Student: A phenylalanine sits in a loop at this site, near a helix rich in greasy side chains. It belongs to our target, a protein of the polyketide cyclase/dehydrase and lipid transport family: MTVSFTCRTRLAMTPEQAFDLSRSVDVHLGSMAKSRERAVAGVTAGLMTLGDTVTWRARHFGLPVRMTSRITQYSFPESFTDEQQRGPFRAFRHVHEFLPDPAGPDGSLPDSSGPDGGGTLMLDHVEFTAPLGILGRLVEKAFLGRYMQHLIEERNSYLQGLG

The starting minibinder is: SEEEEALRRARRELVKILEEAKEKGNEAAIKRVQRYIDAIDNGDAEFLQKHVISIWLLIYAYLNGELFDDDDDTFAQ

Predicted structure:
């Protein structure tokens, strides 16, 4: 069974800035200080781009967790996707979208016609499947979805503080 | 049922973890793992639902050889 959710976050920065912050290993580590997250393999600092991998080691519920992610889709500054290559999920996919913040109802929606001093509406589309077998059915409950959504919201609050 | 089978399989892994925790003298791990085994044996559905993520991650860390590696403070925090 696939669990999915979407987070919507307004950032006081351009889509280009939000895109670069969201693909920064350094920003991610700062956003996850409570989990004592470290980048231990792959791109361990700086900005990730298409095909790059990073292996994270963190603590959740007092337990060590490793996860390797890869950038599998990349369209600057509009979107990128990261997917688990190895880790605790059967599958994990995170689509990041960065939309210019609309200026008003009259058709000033995001297009290339010009900036109006606005920000970014950042969308995080997260999909994952719990591991099959031992606890797969028990993990499907909303608890894991809520926990993952909380982590993304904490990351997003961190990004808001940077803008 | 699928849930009963999943708990039975989880219990088998938890027993292995308990045995290794005892061999290493890791009292915090012993207590934590024993609580999970007891909850399964007692059918404590409320506890199991609340802690299912922790049980899953514990077994995952064990199966990947990371639970009792050189970072011995995993359970001391």

Tutor: That binder has no reliably predicted position on the target. All structures and outcomes here come from computation, with no affinity measured. Each mutant is compared with the template, the best design so far, and mutations are always in the binder.

Student: What do methionine in place of Ala6, in the first helix, and aspartate in place of Gln77, at the tail's end, do to predicted affinity?

Tutor: Nothing meaningful. The binder still has no definite placement, so no contacts can be assigned.

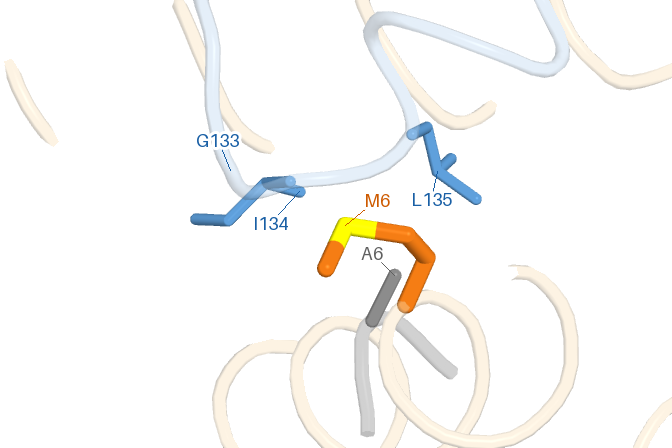
Methionine in place of Ala6 near target Ile134 and Leu135, with the old side chain gray, the new one orange and target residues blue. Dashes in these pictures mark polar contacts in a single prediction; a bond that most other predictions lack is treated as absent in the text.

Student: Are phenylalanine in place of Asp71 and valine in place of Thr74, both in the tail, expected to increase affinity?

Tutor: No change is expected. A greasier tail leaves the docking just as uncertain.

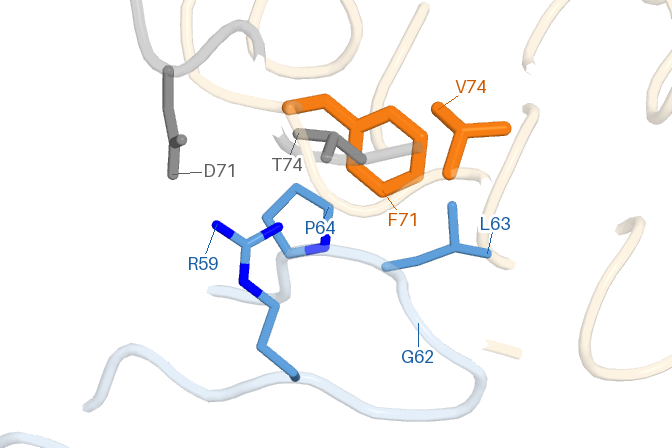
Phenylalanine at 71 and valine at 74 near target Arg59 and Pro64, with the old binder overlaid on the new pose.

Student: With histidine in place of Gln49, in the third helix, and serine in place of Gln77, can the mutant out-bind the template?

Tutor: No, the prediction is a tie. His49 does rest against target Lys141, and Ser77 hydrogen-bonds to the backbone of target Gly62, but these contacts bring no clear gain.

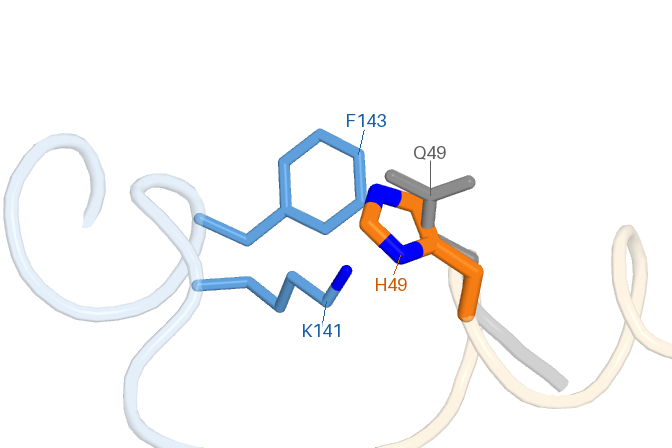
Histidine in place of Gln49, with target Lys141 and Phe143.

Student: What does phenylalanine in place of both Leu58 and Ala61, in the third helix, do to affinity?

Tutor: It lowers the predicted affinity. The rings may be too bulky, but with no trustworthy pose that is a guess.

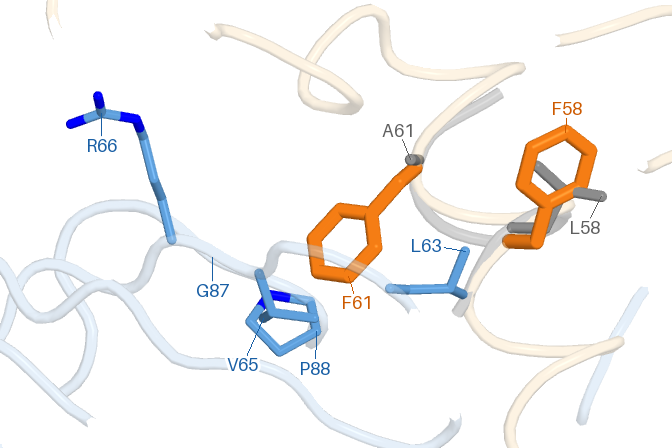
Phenylalanines at 58 and 61 near target Leu63 and Val65, with the old binder overlaid on the new pose.

Student: Are leucine in place of Arg32, in the second helix, and valine in place of Trp56, in the third, expected to increase affinity?

Tutor: No, a decrease is expected, and the binder remains unplaced. Losing tryptophan's broad surface could matter, though the two mutations can't be separated.

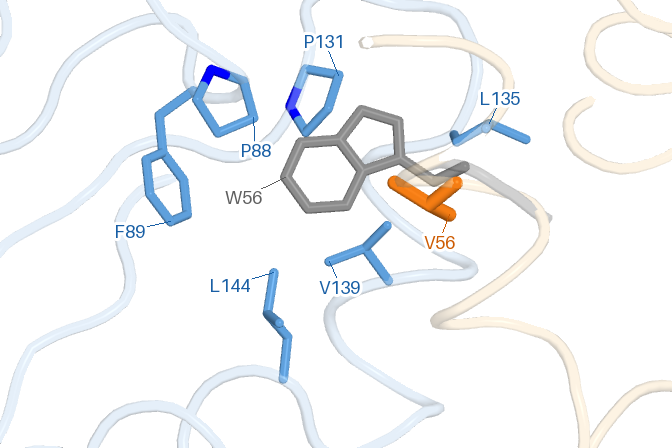
Valine in place of Trp56, with target Pro88, Pro131 and Leu135.

Student: Can a mutant with leucine in place of Ala61 and glutamate in place of Gln77 out-bind the template?

Tutor: Yes, by a large predicted margin, and it becomes the template. The binder now has a defined pose, with Leu61 against target Leu63, while Glu77 finds no lasting partner. Leucine may supply nonpolar contact beyond alanine's reach, although neither mutation is tested alone.

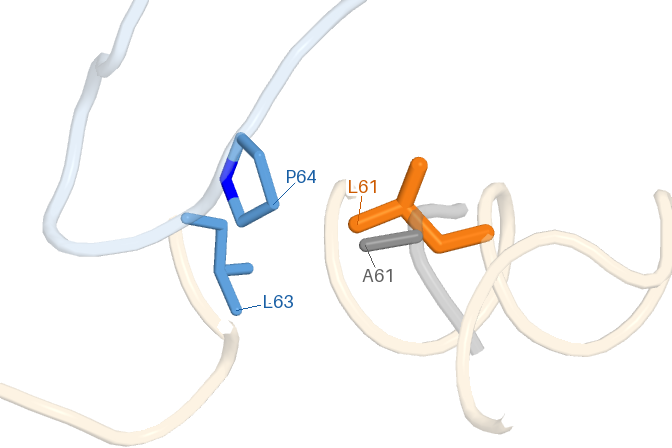
Leucine in place of Ala61, with target Leu63 and Pro64.

Student: Val52, in the third helix, touches target Leu138. What does isoleucine in its place do to affinity?

Tutor: It raises the predicted affinity, so Ile52 joins the template. It touches both Leu135 and Leu138 of the target, while binder Ala6 loses Leu135. The extra carbon probably fills space along that greasy helix.

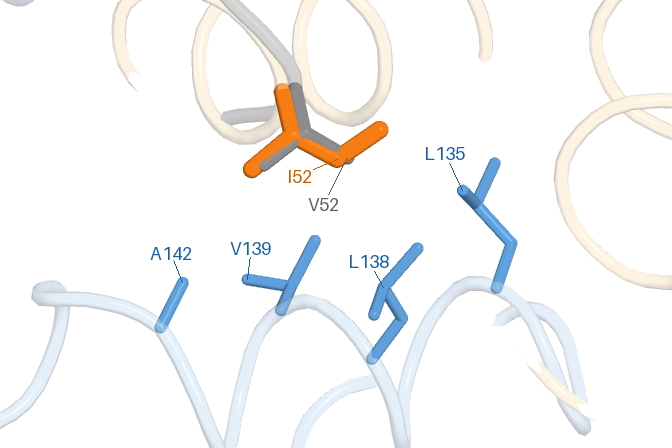
Isoleucine in place of Val52, with target Leu135 and Leu138.

Student: Arg9, in the first helix, leans on target Ile134, and Ser54, in the third, grazes target Phe61 and Leu63. Are phenylalanine in place of Arg9 and glycine in place of Ser54 expected to increase affinity?

Tutor: Yes, an increase is expected, and both are carried forward. Phe9 lies against target Leu135, while Gly54 stays marginal. A ring plausibly suits this nonpolar patch better than a charge, though the pair shares the credit. The gain comes despite binder Glu2 losing its salt bridge to target Arg137.

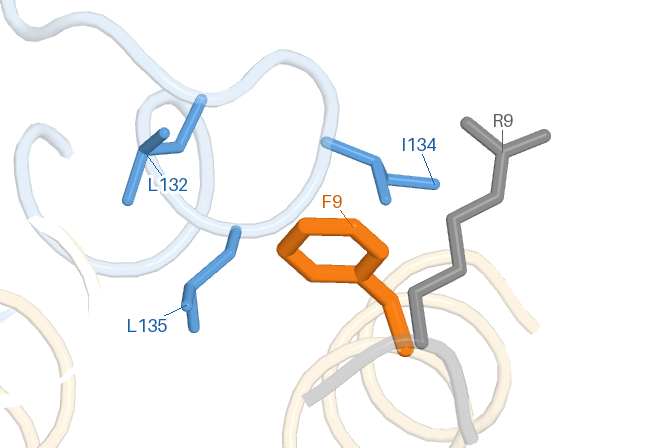
Phenylalanine in place of Arg9, with target Ile134 and Leu135.

Student: Leu58 touches target Leu63, and Thr74 touches target Pro64 and makes a backbone hydrogen bond with target Arg59. Can methionine in place of Leu58, with alanine in place of Thr74, out-bind the template?

Tutor: No, they tie in the prediction. Both keep those contacts, while the tail's aspartates trade salt bridges. Methionine is similarly greasy, and the backbone bond apparently doesn't need threonine.

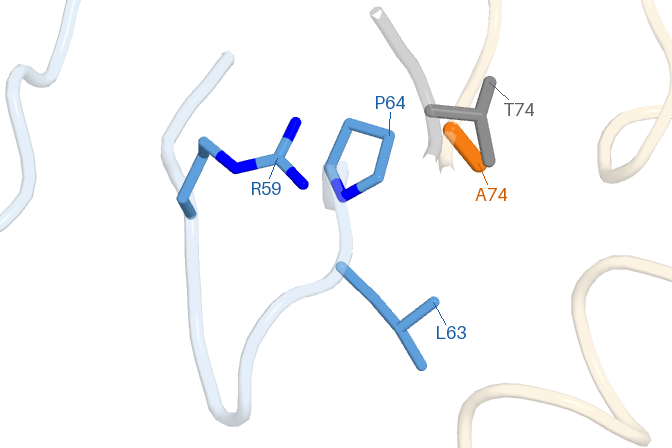
Alanine in place of Thr74, with target Arg59 and Pro64.

Student: The binder's own Leu63, in the third helix, only brushes target Leu132. What does glutamate in its place do?

Tutor: Predicted affinity holds steady. Glu63 is just as peripheral, so its charge can probably stay in water.

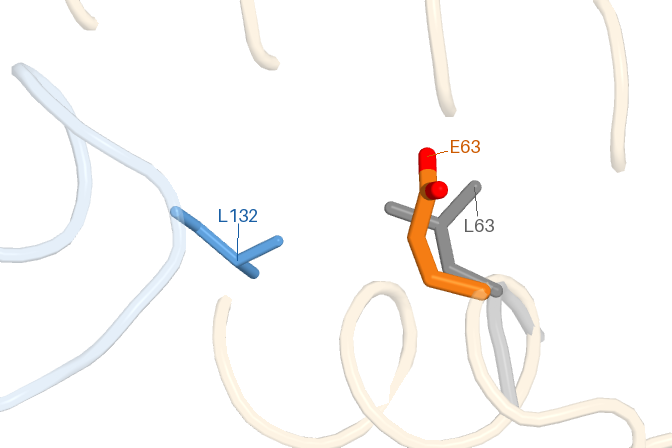
Glutamate in place of binder Leu63, with target Leu132.

Student: Arg32 hydrogen-bonds to the backbone of target Gly62, and Ile52 touches target Leu135 and Leu138. Are lysine in place of Arg32 and phenylalanine in place of Ile52 expected to increase affinity?

Tutor: No, a decrease is expected. Lys32 bonds to the backbone of target Phe61 instead and touches target Leu63. Phe52 adds target Phe143, but binder Leu57 loses target Phe61. The ring may crowd the interface, or lysine may be a poorer fit.

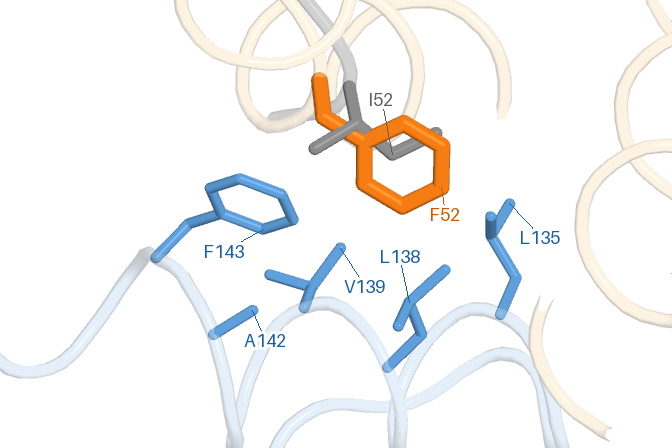
Phenylalanine in place of Ile52, with target Leu135, Leu138 and Phe143.

Student: Ile53, in the third helix, meets target Phe61, Phe143 and Leu144. Can leucine in place of Ile53, with alanine in place of Thr74 beside target Arg59 and Pro64, out-bind the template?

Tutor: No, a tie is predicted. Leu53 adds target Val139 and Tyr147, and Ala74 keeps threonine's contacts, but tail salt bridges to target Arg57 disappear. Gains and losses may cancel, or both may matter little.

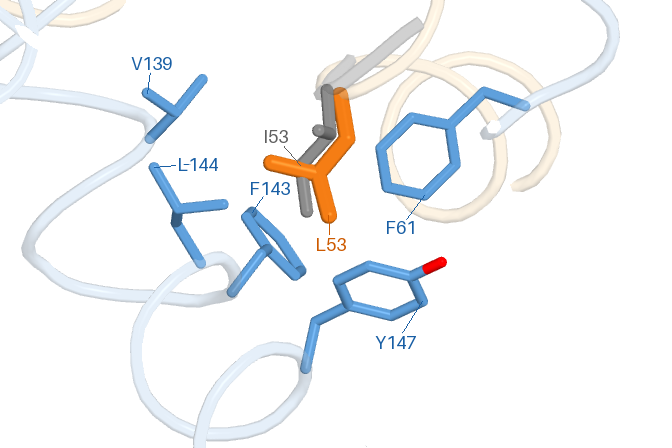
Leucine in place of Ile53, with target Phe61, Val139, Phe143 and Tyr147.

Student: Ala6 sits against target Ile134 and Leu138, and Leu58 against target Leu63. What do glutamine in place of Ala6 and glutamate in place of Leu58 do to affinity?

Tutor: They lower it sharply in the prediction, and the binder loses its defined pose. Both put polar groups against greasy surfaces, likely costing hydration with nothing in return. Either could be responsible.

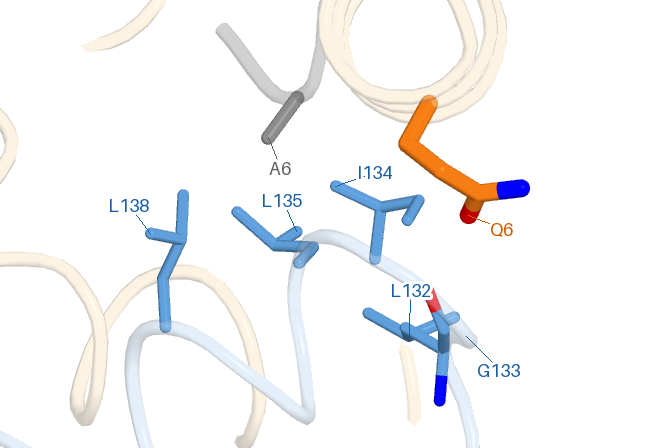
Glutamine in place of Ala6, with target Ile134, Leu135 and Leu138.

Student: Is leucine in place of Ile53 alone, amid target Phe61, Phe143 and Leu144, expected to increase affinity?

Tutor: No change is expected. Leucine keeps those partners and adds target Val139, while binder Leu57 shifts from target Phe61 to Leu63. This pocket seems to accept either isomer.

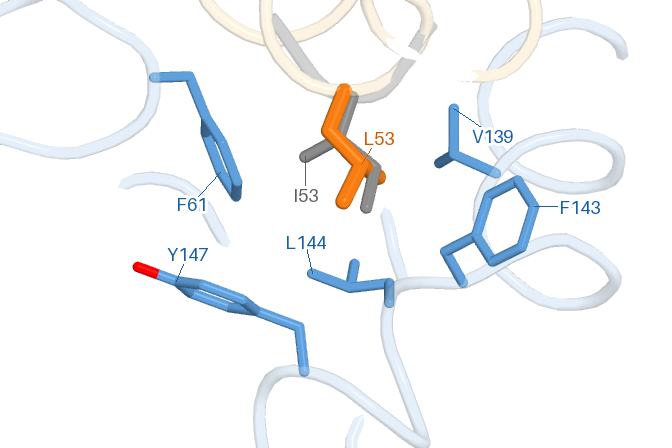
Leucine in place of Ile53, with target Phe61, Val139, Phe143 and Leu144.

Student: Ile59, in the third helix, touches target Leu132. Can valine in place of Ile59, plus alanine in place of Thr74 by target Arg59 and Pro64, out-bind the template?

Tutor: No, they come out level in the model. Both retain their partners, so the smaller side chains seem sufficient.

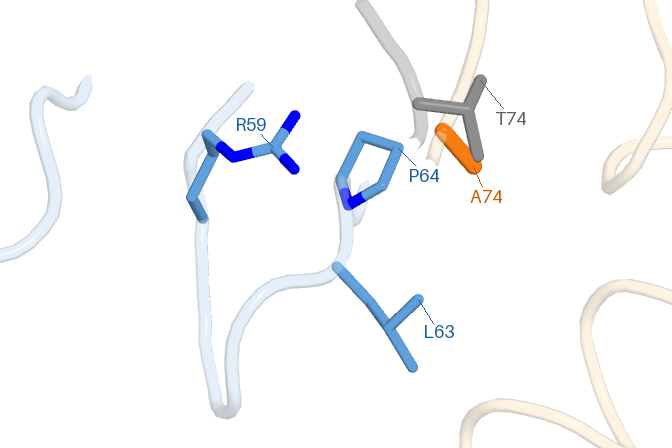
Alanine in place of Thr74, with target Arg59, Leu63 and Pro64.

Student: Ala10, in the first helix, touches target Leu135, and Ala76, in the tail, makes a backbone hydrogen bond with target Arg59. What do methionine in place of Ala10 and glutamine in place of Ala76 do?

Tutor: They lower predicted affinity. Both contacts survive, while binder Glu3 loses target Leu138 and Glu2 regains target Arg137. The first helix may be nudged aside, but the contacts give no clear explanation.

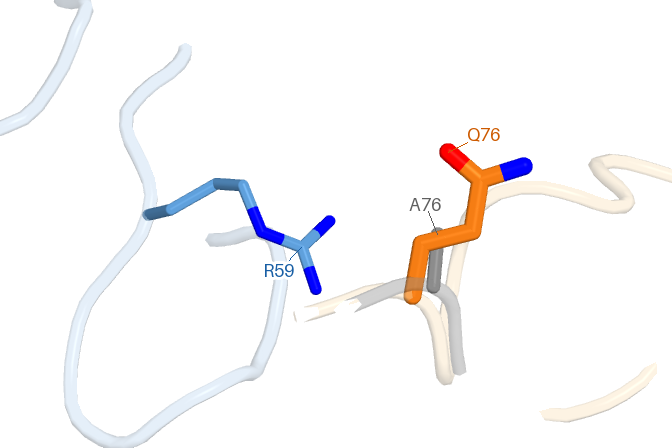
Glutamine in place of Ala76, with target Arg59.

Student: Gly54 skims target Phe61 and Leu63, and Thr74 holds target Arg59 and Pro64. Is alanine in place of both expected to increase affinity?

Tutor: No change is expected. Ala54 remains at the fringe and Ala74 keeps the same partners, suggesting that glycine isn't essential at 54.

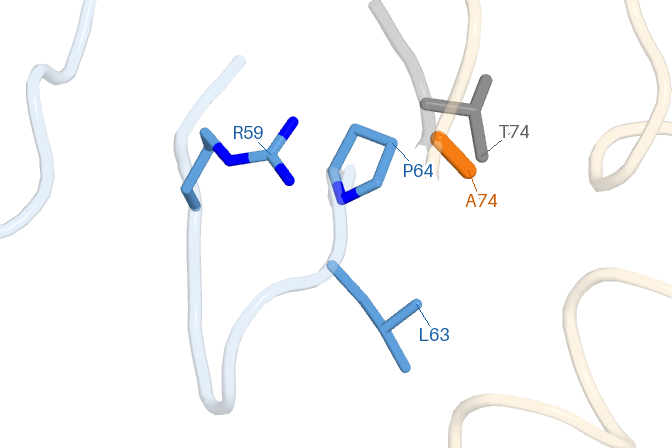
Alanine in place of Thr74, beside target Arg59 and Pro64.

Student: Asp71 and Asp73 form salt bridges with target Arg57, and Asp73 also makes a backbone bond with target Arg59. Can proline in place of Asp71 and asparagine in place of Asp73 out-bind the template?

Tutor: No, the prediction is a tie. Pro71 has no steady partner, Asn73 takes over target Pro64 from binder Thr74, and binder Arg32 and Ile52 gain contacts. Those exposed salt bridges seem dispensable.

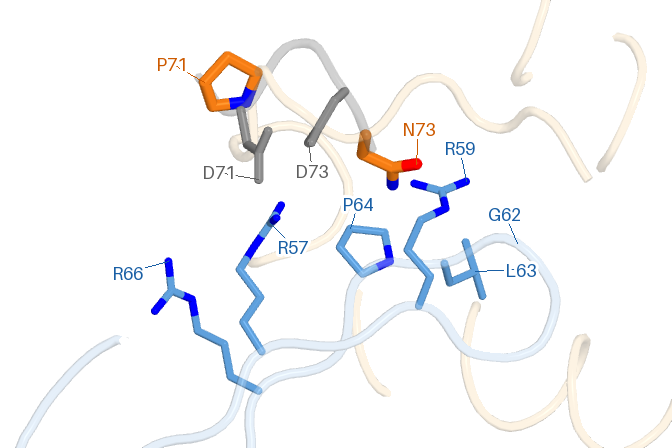
Proline at 71 and asparagine at 73, with target Arg57, Arg59 and Pro64.

Student: With Asp71 paired to target Arg57, and Thr74 at target Arg59 and Pro64, what do tyrosine in place of Asp71 and tryptophan in place of Thr74 do?

Tutor: They lower predicted affinity. Tyr71 hardly reaches target Arg66. Trp74 keeps threonine's contacts and adds target Leu63, but binder Arg32 loses its bond to target Gly62. Since losing Asp71's charge is tolerated elsewhere, bulk is the likelier problem.

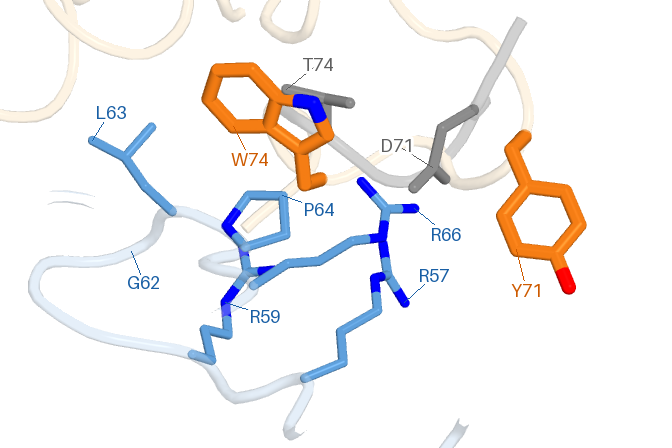
Tyrosine at 71 and tryptophan at 74, with target Arg57, Gly62, Leu63 and Pro64.

Student: Which design is best overall?

Tutor: The template carrying Phe9, Ile52, Gly54, Leu61 and Glu77, predicted to bind far better than the start, with a confident interface: SEEEEALRFARRELVKILEEAKEKGNEAAIKRVQRYIDAIDNGDAEFLQKHIIGIWLLIYLYLNGELFDDDDDTFAE

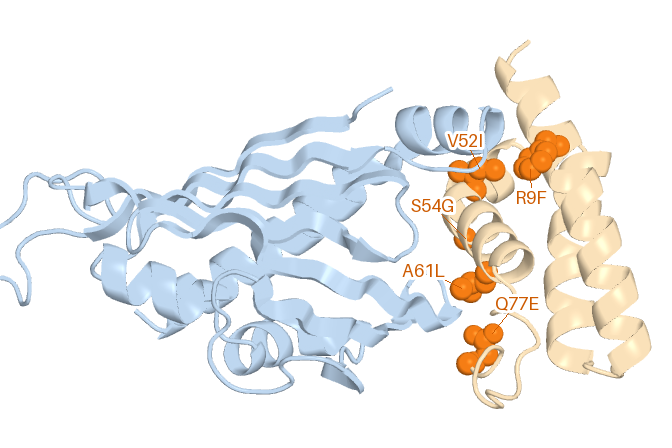
The final complex, with the target pale blue, the binder pale orange and side chains that differ from the start as orange spheres.

Student: So what does this target want from a binder?

Tutor: The predictions favor a nonpolar face built around the binder's third helix. Trp56 spreads across target Pro88, Pro131, Leu132, Leu135, Val139 and Leu144, and hydrogen-bonds to Pro131's backbone. Isoleucine suits position 52, and isoleucine or leucine suits 53, which joins Leu57 against target Phe61. Leucine or methionine at 58 and leucine at 61 cover target Leu63, while Tyr60 bonds to the backbone of target Gly87.

In the first helix, they favor Phe9 flanked by small alanines at 6 and 10, along the target's greasy helix. Arg32 and the tail hydrogen-bond to the target around Arg59 and Gly62, though the tail's salt bridges look negotiable.

Judging from paired mutations, the predictions argue against polar residues at 6 and 58, shrinking Trp56, and large rings at 52, 58 and 61 or in the docked tail.